# Side-chain replacements in a nanobody against a Streptomyces recombinase domain

A surface that intersperses charged and nonpolar groups asks a binder to cover hydrocarbon without leaving buried charges unpaired. The target here, a Streptomyces protein containing a resolvase/invertase-type recombinase catalytic domain, presented such a site, with arginines and aspartates among leucines, valines and aromatic rings. All structures and outcomes below were computed, and binding was never measured.

Target sequence: MTAPPPLAYIYDRCVTSNPALLDLRLAACTEYLAEQGWHGAGRFVDFGDDALTKGPRPEFDAMLRAMREAAGRERVCLVYDWGRLSHDLDHRQKFTDAVLATGAWLTTVGGQTVRAGAVPDGRLTAGPVIV

Starting nanobody: QVQLQESGGGSVQAGGSLTLSCAASGYSLIVLEMGWFRQAPGKENEGVAAISIESGVTTYADSVKGRFTISRDNAKDTVYLRMNSLKPEDTAIYYCASESLDEPYETEEEYWGQGTQVTVSS

A model of the two together, with the target as the first chain:
Amino acid sequence: MTAPPPLAYIYDRCVTSNPALLDLRLAACTEYLAEQGWHGAGRFVDFGDDALTKGPRPEFDAMLRAMREAAGRERVCLVYDWGRLSHDLDHRQKFTDAVLATGAWLTTVGGQTVRAGAVPDGRLTAGPVIV
Amino acid sequence: QVQLQESGGGSVQAGGSLTLSCAASGYSLIVLEMGWFRQAPGKENEGVAAISIESGVTTYADSVKGRFTISRDNAKDTVYLRMNSLKPEDTAIYYCASESLDEPYETEEEYWGQGTQVTVSS
Repeated sequence: MTAPPPLAYIYDRCVTSNPALLDLRLAACTEYLAEQGWHGAGRFVDFGDDALTKGPRPEFDAMLRAMREAAGRERVCLVYDWGRLSHDLDHRQKFTDAVLATGAWLTTVGGQTVRAGAVPDGRLTAGPVIV
Repeated sequence: QVQLQESGGGSVQAGGSLTLSCAASGYSLIVLEMGWFRQAPGKENEGVAAISIESGVTTYADSVKGRFTISRDNAKDTVYLRMNSLKPEDTAIYYCASESLDEPYETEEEYWGQGTQVTVSS
């Protein structure tokens, strides 16, 4: 009767042509999800101009689609650090909010987490219509 | 421009130790991540160790885990690579690299040092 482990989605980006730093970060993410006992659900990496803060981020969008398709399971976006979303704080919040909107949560390999569940979910009741 | 200056390279016998340092300097720069890389003759550049400046998280190549330690000076833009139990296969030119934000242009830039030779003899 134990809930299944979270589905972990690794995201990274590489604006520069230095794949060795990317390789180290991806290895750290893979090690972290294994330490947590999570199920790997994919690795999504944006490259070059696609990886810029204002770039189109097609792999980030693909991750969001995969997370929405797995609704009903606990899902986590795993990044090496928050800069993998963006180093610009406003855009970082935009990417964070997009992940939270799927019902997933986020974490770094350092264990720093962001969850929507810490804020009460406000919505209209689905109970009887009061006329 | 950002400049990275490596130091501490040299020759040691197998089993010896060296500590490399890398000082970053430059105008209008935010250092985001720093790492050590190495290139042996005729081989591709290999990542050795990295540290995130934002989070302090460190990572290492499997070939150096338990022997090498990356660290940073809290008061300086300097990172270190402490290398213990050195082996002949650690012989390489070691490069410091950084990923840094150039704030005026909101671009991320990658910077490399000129390299420092490490030679480990049997």

Numbering runs sequentially along each chain and follows no antibody scheme. Replacements always refer to the nanobody, and target residues are marked as such.

In the starting model, CDR2 lay against target Y80 and D81, while CDR3 reached target R13, V15 and N18. CDR1 and the framework met the target helix bearing L21 and R25. Each round began from the best design so far and was judged against it.

## Round 1: E108W

E108 in CDR3 formed a salt bridge with target R13, packed against target V15 and hydrogen-bonded to target H87. With tryptophan there, predicted binding was essentially unchanged. The indole lay against target R13, C14, V15, A51 and L52, so broader packing may have offset the lost polar interactions. E108 was retained.

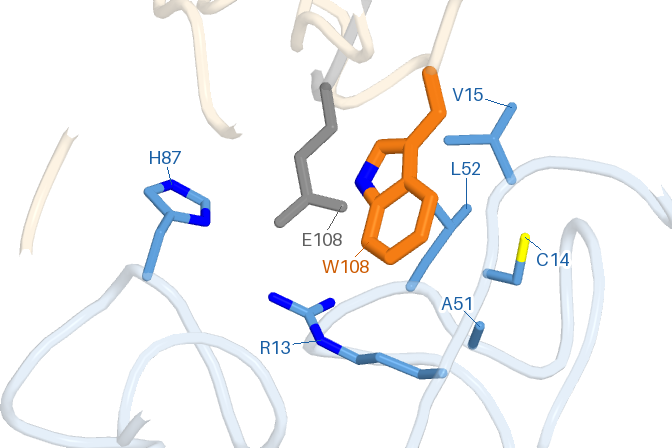
E108W with target R13, C14, V15, A51, L52 and H87, showing the old side chain in gray, the new one in orange and target residues in blue. Throughout, dashed lines are the polar contacts of just the one model drawn; the text goes by what most predictions agree on, which may be fewer bonds.

## Round 2: V57L

V57 in CDR2 packed against target Y80 and V109 and made a backbone hydrogen bond to the former. Leucine was predicted to improve binding and was carried forward. It kept both interactions with target Y80 but left target V109, while nanobody S55 gained a hydrogen bond to target D81. The benefit may have come from reseating the loop.

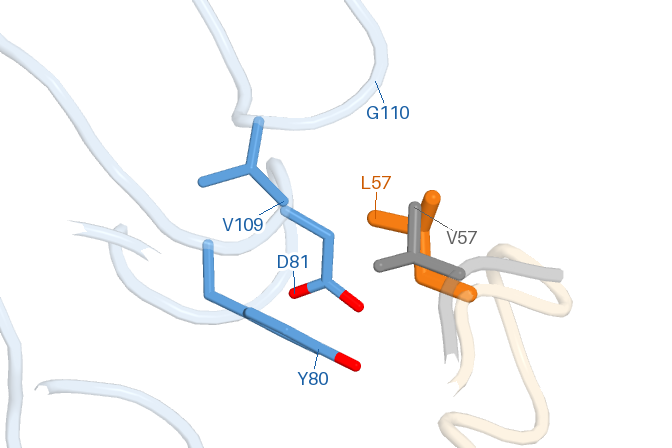
V57L beside target Y80, D81, V109 and G110.

## Round 3: E54Q

E54 in CDR2 formed a salt bridge with target R92. The predicted effect of glutamine was negative, and the replacement was dropped. Q54 found no lasting partner. Because the amide is similar in size to the carboxylate, the result suggested that the charge mattered.

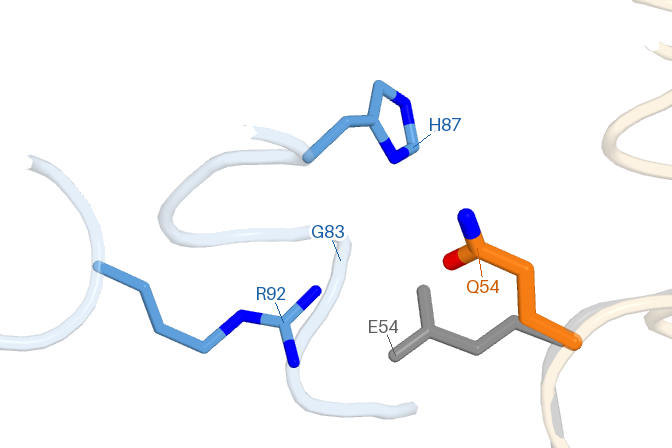
E54Q near target G83, H87 and R92.

## Round 4: G35V+E54N+L101I+T107S

G35 in CDR1 grazed target L21, and E54 paired with target R92. In CDR3, L101 packed against target H87, while T107 had no steady partner. The combination was predicted to impair binding severely and was discarded. No reliable binding arrangement emerged. Loss of the charge at 54 plausibly contributed, but the replacements could not be separated.

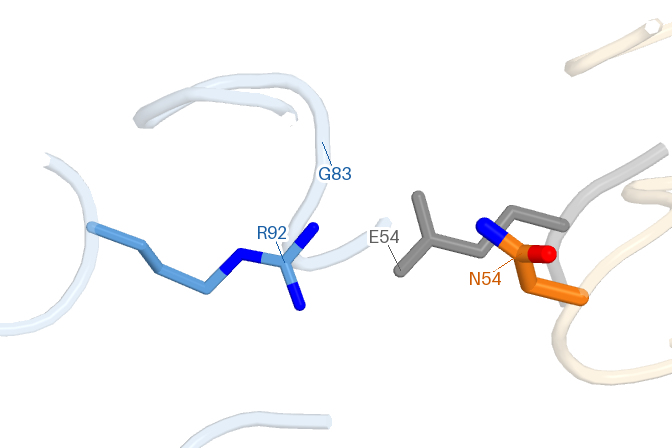
E54N with target G83 and R92.

## Round 5: E108Y

E108 paired with target R13 and rested against target V15. Tyrosine had a neutral predicted effect and was not adopted. It hydrogen-bonded to target R13 and packed against target V15, L52 and H87, and nanobody E54 gained a hydrogen bond to that histidine. As with tryptophan, aromatic packing appeared to compensate for the salt bridge.

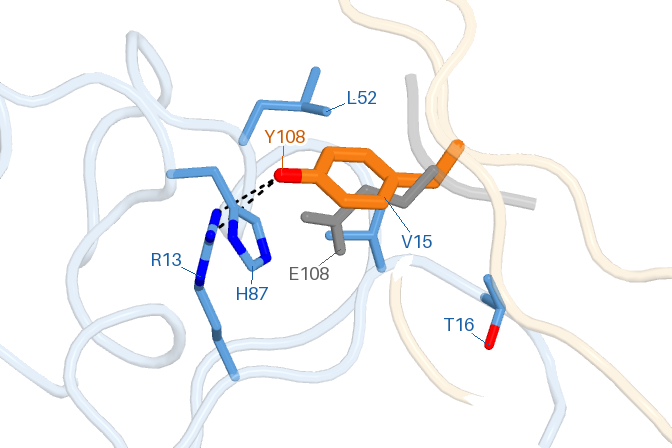
E108Y among target R13, V15, T16, L52 and H87.

## Round 6: G35I+S52F+T58P+E109I

S52 in CDR2 hydrogen-bonded to target D81. G35 and T58 only brushed target L21 and Y80, respectively, and E109 had no persistent contact. The predicted effect was strongly negative, so the set was rejected.

I35 packed against target A20, L21 and L24, and F52 against target R25 and Y80, while P58 and I109 remained unengaged. Target D81 lost its hydrogen bonds from nanobody positions 52 and 55, and L57 stopped packing against target Y80. The added hydrophobic contact probably could not repay this disruption of CDR2.

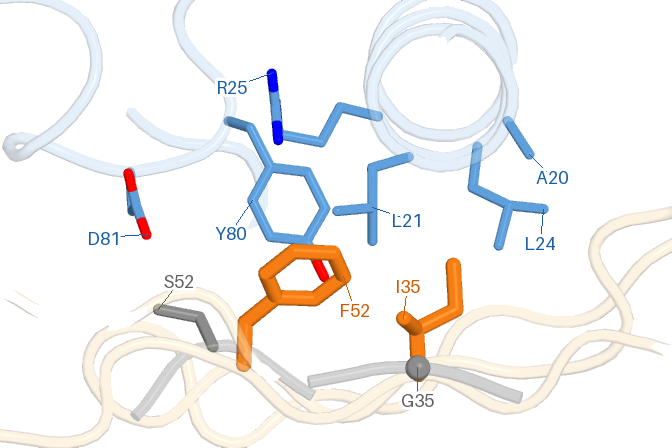
S52F and G35I with target A20, L21, L24, R25, Y80 and D81.

## Round 7: S52N

The hydroxyl of S52 hydrogen-bonded to target D81. Asparagine was predicted to impair binding greatly, and serine stayed. The complex could no longer be modelled with confidence. Asparagine can also donate hydrogen bonds, so the position probably required serine's small size and geometry as well as polarity.

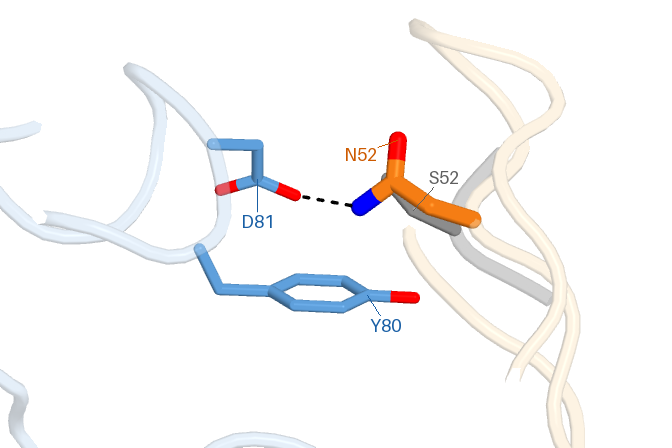
S52N next to target Y80 and D81.

## Round 8: I30R

I30 in CDR1 made no steady contact with the target. Arginine had a positive predicted effect and entered the best design so far. R30 only skimmed target H87 and I130, contacts too slight to explain the gain.

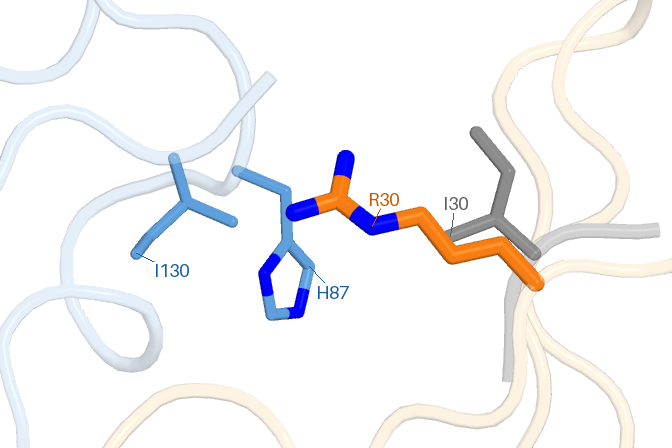
I30R near target H87 and I130.

## Round 9: L57V

L57 packed against target Y80 and made a backbone hydrogen bond to it. Returning to valine was predicted to impair binding, so leucine remained. V57 touched target Y80 and V109 but lacked the backbone bond, and nanobody S55 let go of target D81. This supported the inference that leucine helped position its neighbors.

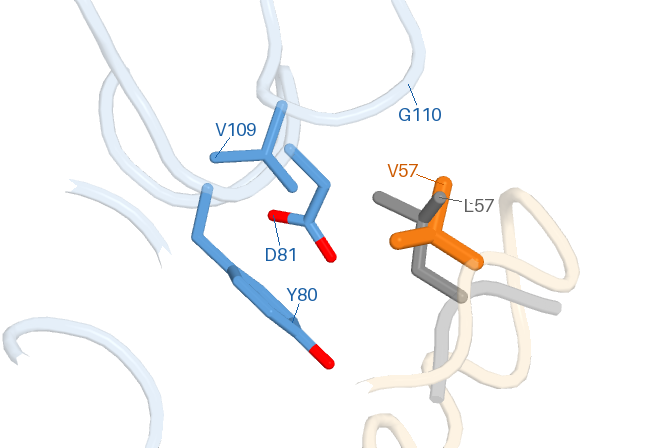
L57V with target Y80, D81, V109 and G110.

## Round 10: L32K+S55L+L57F+E108G

L32 in CDR1 packed against target H87, S55 hydrogen-bonded to target D81, L57 engaged target Y80, and E108 paired with target R13. Together, the replacements had a large negative predicted effect and were set aside.

The nanobody shifted on the target. K32 still met target H87, and F57 kept the backbone bond while packing against target V109 and G110. L55 touched target D81 without a hydrogen bond, and G108 scarcely reached target V15 and L52. These polar losses may have outweighed a salt bridge gained between nanobody E99 and target R84.

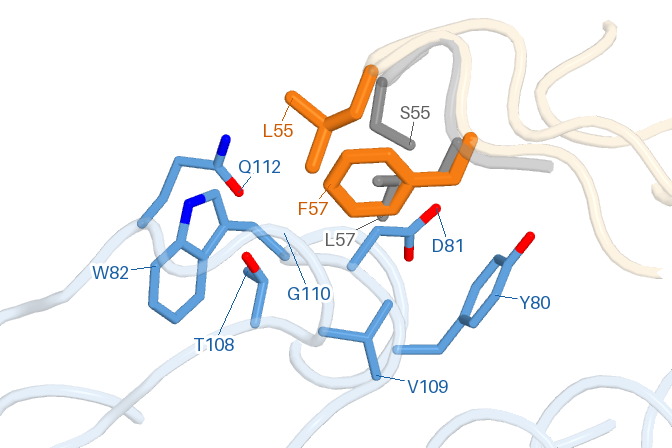
L57F and S55L with target Y80, D81, W82, V109 and G110.

## Round 11: T107K

T107 in CDR3 lightly touched target L52. Lysine left predicted binding about the same and was not kept. Its contact was equally faint, and nanobody E110 stopped packing against target N18. The new charge apparently found no partner.

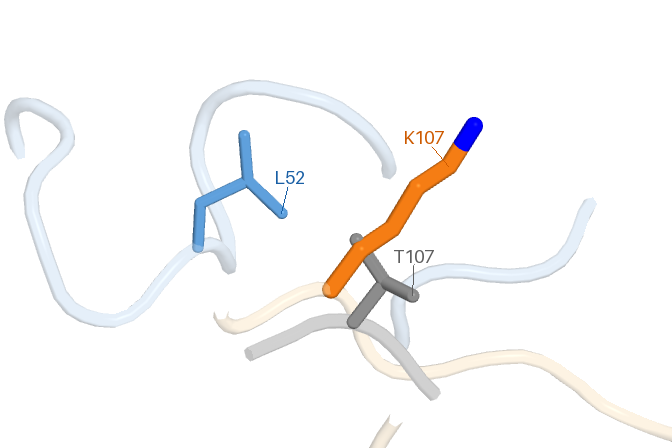
T107K beside target L52.

## Round 12: R30I+L57V+T58L+E110Y

R30 grazed target H87 and I130, L57 engaged target Y80, and T58 brushed the same tyrosine. E110 in CDR3 packed against target T16 and N18. The net predicted effect was negligible, and the best design so far stood.

In a shifted arrangement, Y110 packed against target T16 and L21, V57 kept only its packing with target Y80, and I30 and L58 had no steady partners. Nanobody S55 lost its bond to target D81, but nanobody N45, E99 and E108 gained polar contacts with target N18, R84 and T53, respectively. These may have balanced the reversal of earlier gains.

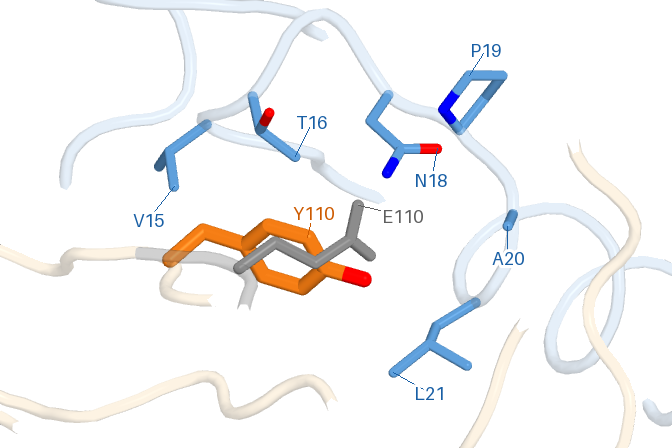
E110Y with target T16, N18 and L21.

## Round 13: T58Q+E99V+E108D+E110R

T58 skimmed target Y80. In CDR3, E99 and E108 formed salt bridges with target R25 and R13, respectively, and E110 lay against target T16 and N18. A severe impairment of binding was predicted, and none of the replacements was kept. No dependable complex was obtained. Removing, shortening and reversing acidic side chains near target arginines may have been collectively costly.

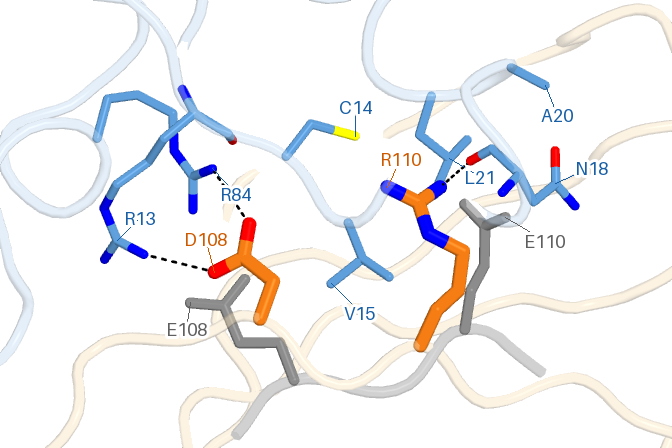
E110R and E108D with target R13, V15, N18 and R84.

## Round 14: E106G+E108W+E109N+E110V

In CDR3, E106 grazed target L52 and K54, and E109 grazed target T16. E108 paired with target R13, while E110 packed against target T16 and N18. This set was predicted to improve binding and was carried forward whole.

G106 formed a backbone-to-backbone hydrogen bond with target A51. W108 packed against target R13, C14, V15, D49, A51 and H87 and hydrogen-bonded to the backbone of target G48, while its own backbone bonded to that of target D49. N109 brushed target V15, V110 rested on target N18, and nanobody E99 paired with target R84.

E108W alone had been neutral in an earlier background. The accompanying replacements may have let the loop settle closer to the acidic target D49 region, although none could be credited individually.

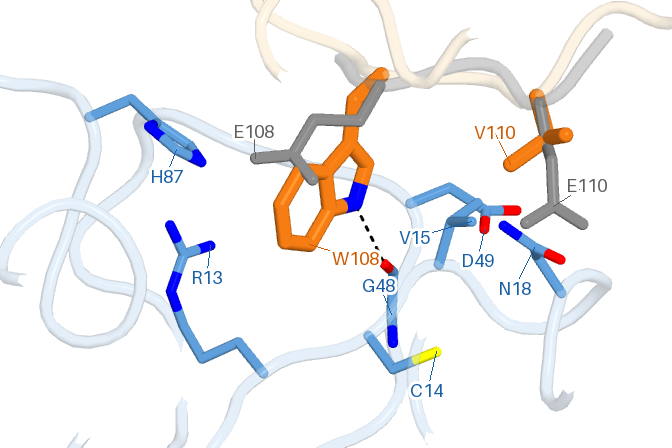
E108W and E110V with target R13, C14, V15, N18, G48, D49 and H87.

## Round 15: A50V+S55Y+L101V+G106S

A50 in CDR2 lightly touched target L21 and L24, and S55 hydrogen-bonded to target D81. L101 packed against target A51 and L52, and G106 bonded to the backbone of the former. The predicted effect was markedly negative, and the set was discarded.

V50 packed against target L21 and L24, and Y55 lay on target D81 and W82 while hydrogen-bonding to target R92. However, V101 and S106 kept only marginal contacts, and the backbone bond from nanobody L57 to target Y80 disappeared. Loosening of both CDR2 and CDR3 was a plausible cause.

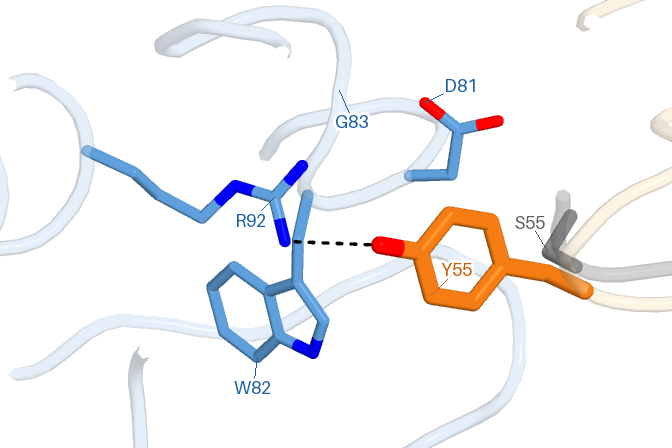
S55Y with target D81, W82, G83 and R92.

## Round 16: S55G

S55 both packed against and hydrogen-bonded to target D81. Glycine was predicted to impair binding substantially, so serine was retained. G55 had no stable contact. Loss of the hydroxyl was the likeliest explanation, perhaps compounded by greater loop flexibility.

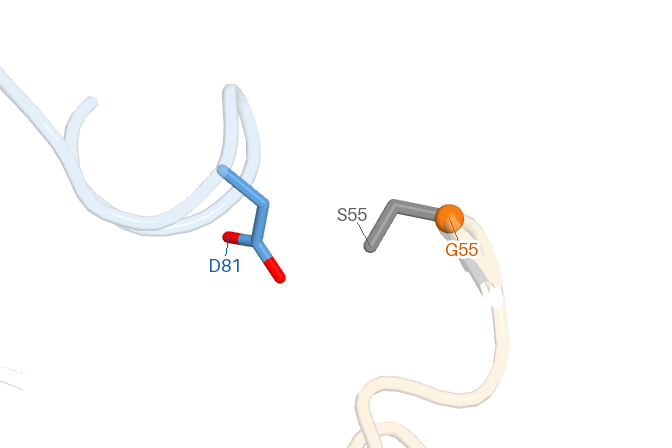
S55G next to target D81.

## Round 17: L32G+L57Y+G106H+T107Y

L32 packed against target H87, L57 engaged target Y80, G106 bonded to the backbone of target A51, and T107 packed against target D49. The combined predicted effect was negative, and the replacements were dropped.

Y57 spread across target Y80, D81 and T108 to G110, adding hydrogen bonds to target T108 and Q112. H106 and Y107 preserved the earlier contacts. However, G32 lost target H87, and nanobody W108 withdrew from target R13, C14 and G48, losses that may have exceeded the gains.

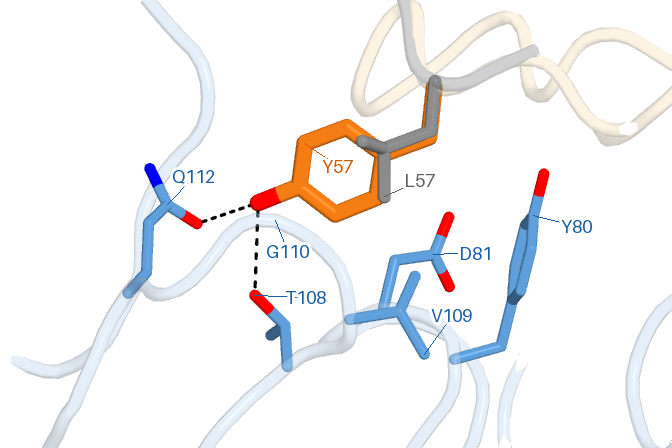
L57Y with target Y80, D81, T108, V109, G110 and Q112.

## Round 18: E54I+T58V+G106Y+V110T

E54 paired with target R92, T58 brushed target Y80, G106 bonded to the backbone of target A51, and V110 rested on target N18. The set was predicted to impair binding sharply and was rejected.

Y106 kept the backbone bond and added packing against target L52, T110 hydrogen-bonded to the backbone of target N18, and V58 remained peripheral. I54 gave up the salt bridge, and nanobody S55 lost target D81. Both losses had been unfavorable separately and probably contributed here.

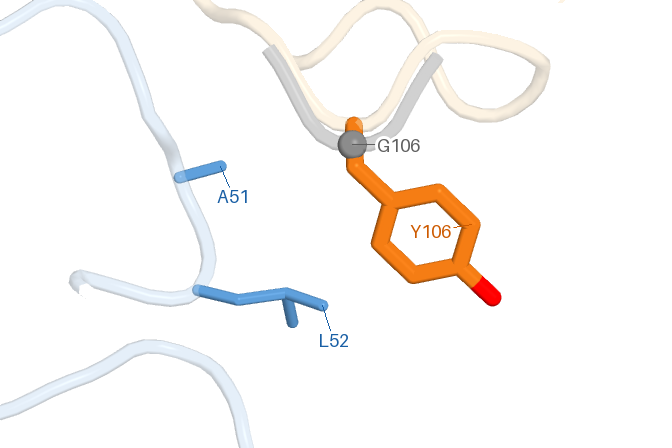
G106Y beside target A51 and L52.

## The resulting design and the preferences of the site

The overall best design came from round 14 and carried I30R+V57L+E106G+E108W+E109N+E110V. It had a confidently modelled interface and was predicted to bind far better than the starting nanobody.

Final nanobody: QVQLQESGGGSVQAGGSLTLSCAASGYSLRVLEMGWFRQAPGKENEGVAAISIESGLTTYADSVKGRFTISRDNAKDTVYLRMNSLKPEDTAIYYCASESLDEPYGTWNVYWGQGTQVTVSS

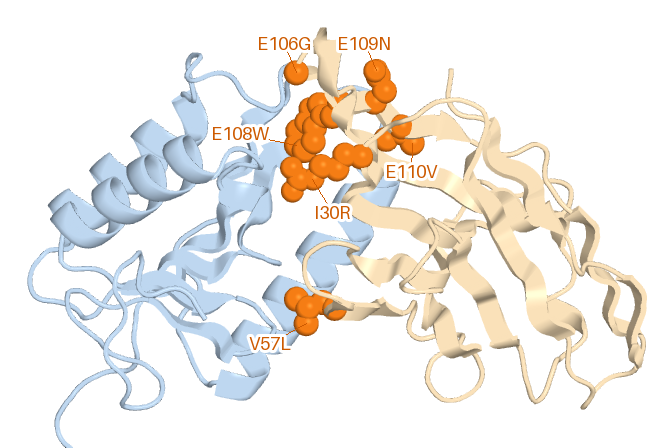
The final complex, with the target in pale blue, the nanobody in pale orange and side chains that differ from the start as orange spheres.

The predictions favored a precise polar arrangement in CDR2: serines at 52 and 55 for target D81, glutamate at 54 for target R92, and leucine over valine at 57 against target Y80. Arginine was preferred to isoleucine at 30, for no clear structural reason.

In CDR3, they favored tryptophan at 108 between target R13, V15 and D49, in company with G106, N109 and V110. The bond from position 106 to target A51 survived histidine and tyrosine, so it did not require glycine.

The modelled interface also used nonpolar L32, F37 and L101 against target H87, L21 and L52, respectively. Nanobody E33, E99 and K65 supplied complementary charges for target R25, R84 and E31. None of these was tested alone.

The predictions argued against enlarging S52, replacing S55 or removing the charge at 54. They also disfavored added bulk that came at the expense of the hydrogen bonds to target D81 or the seating of W108.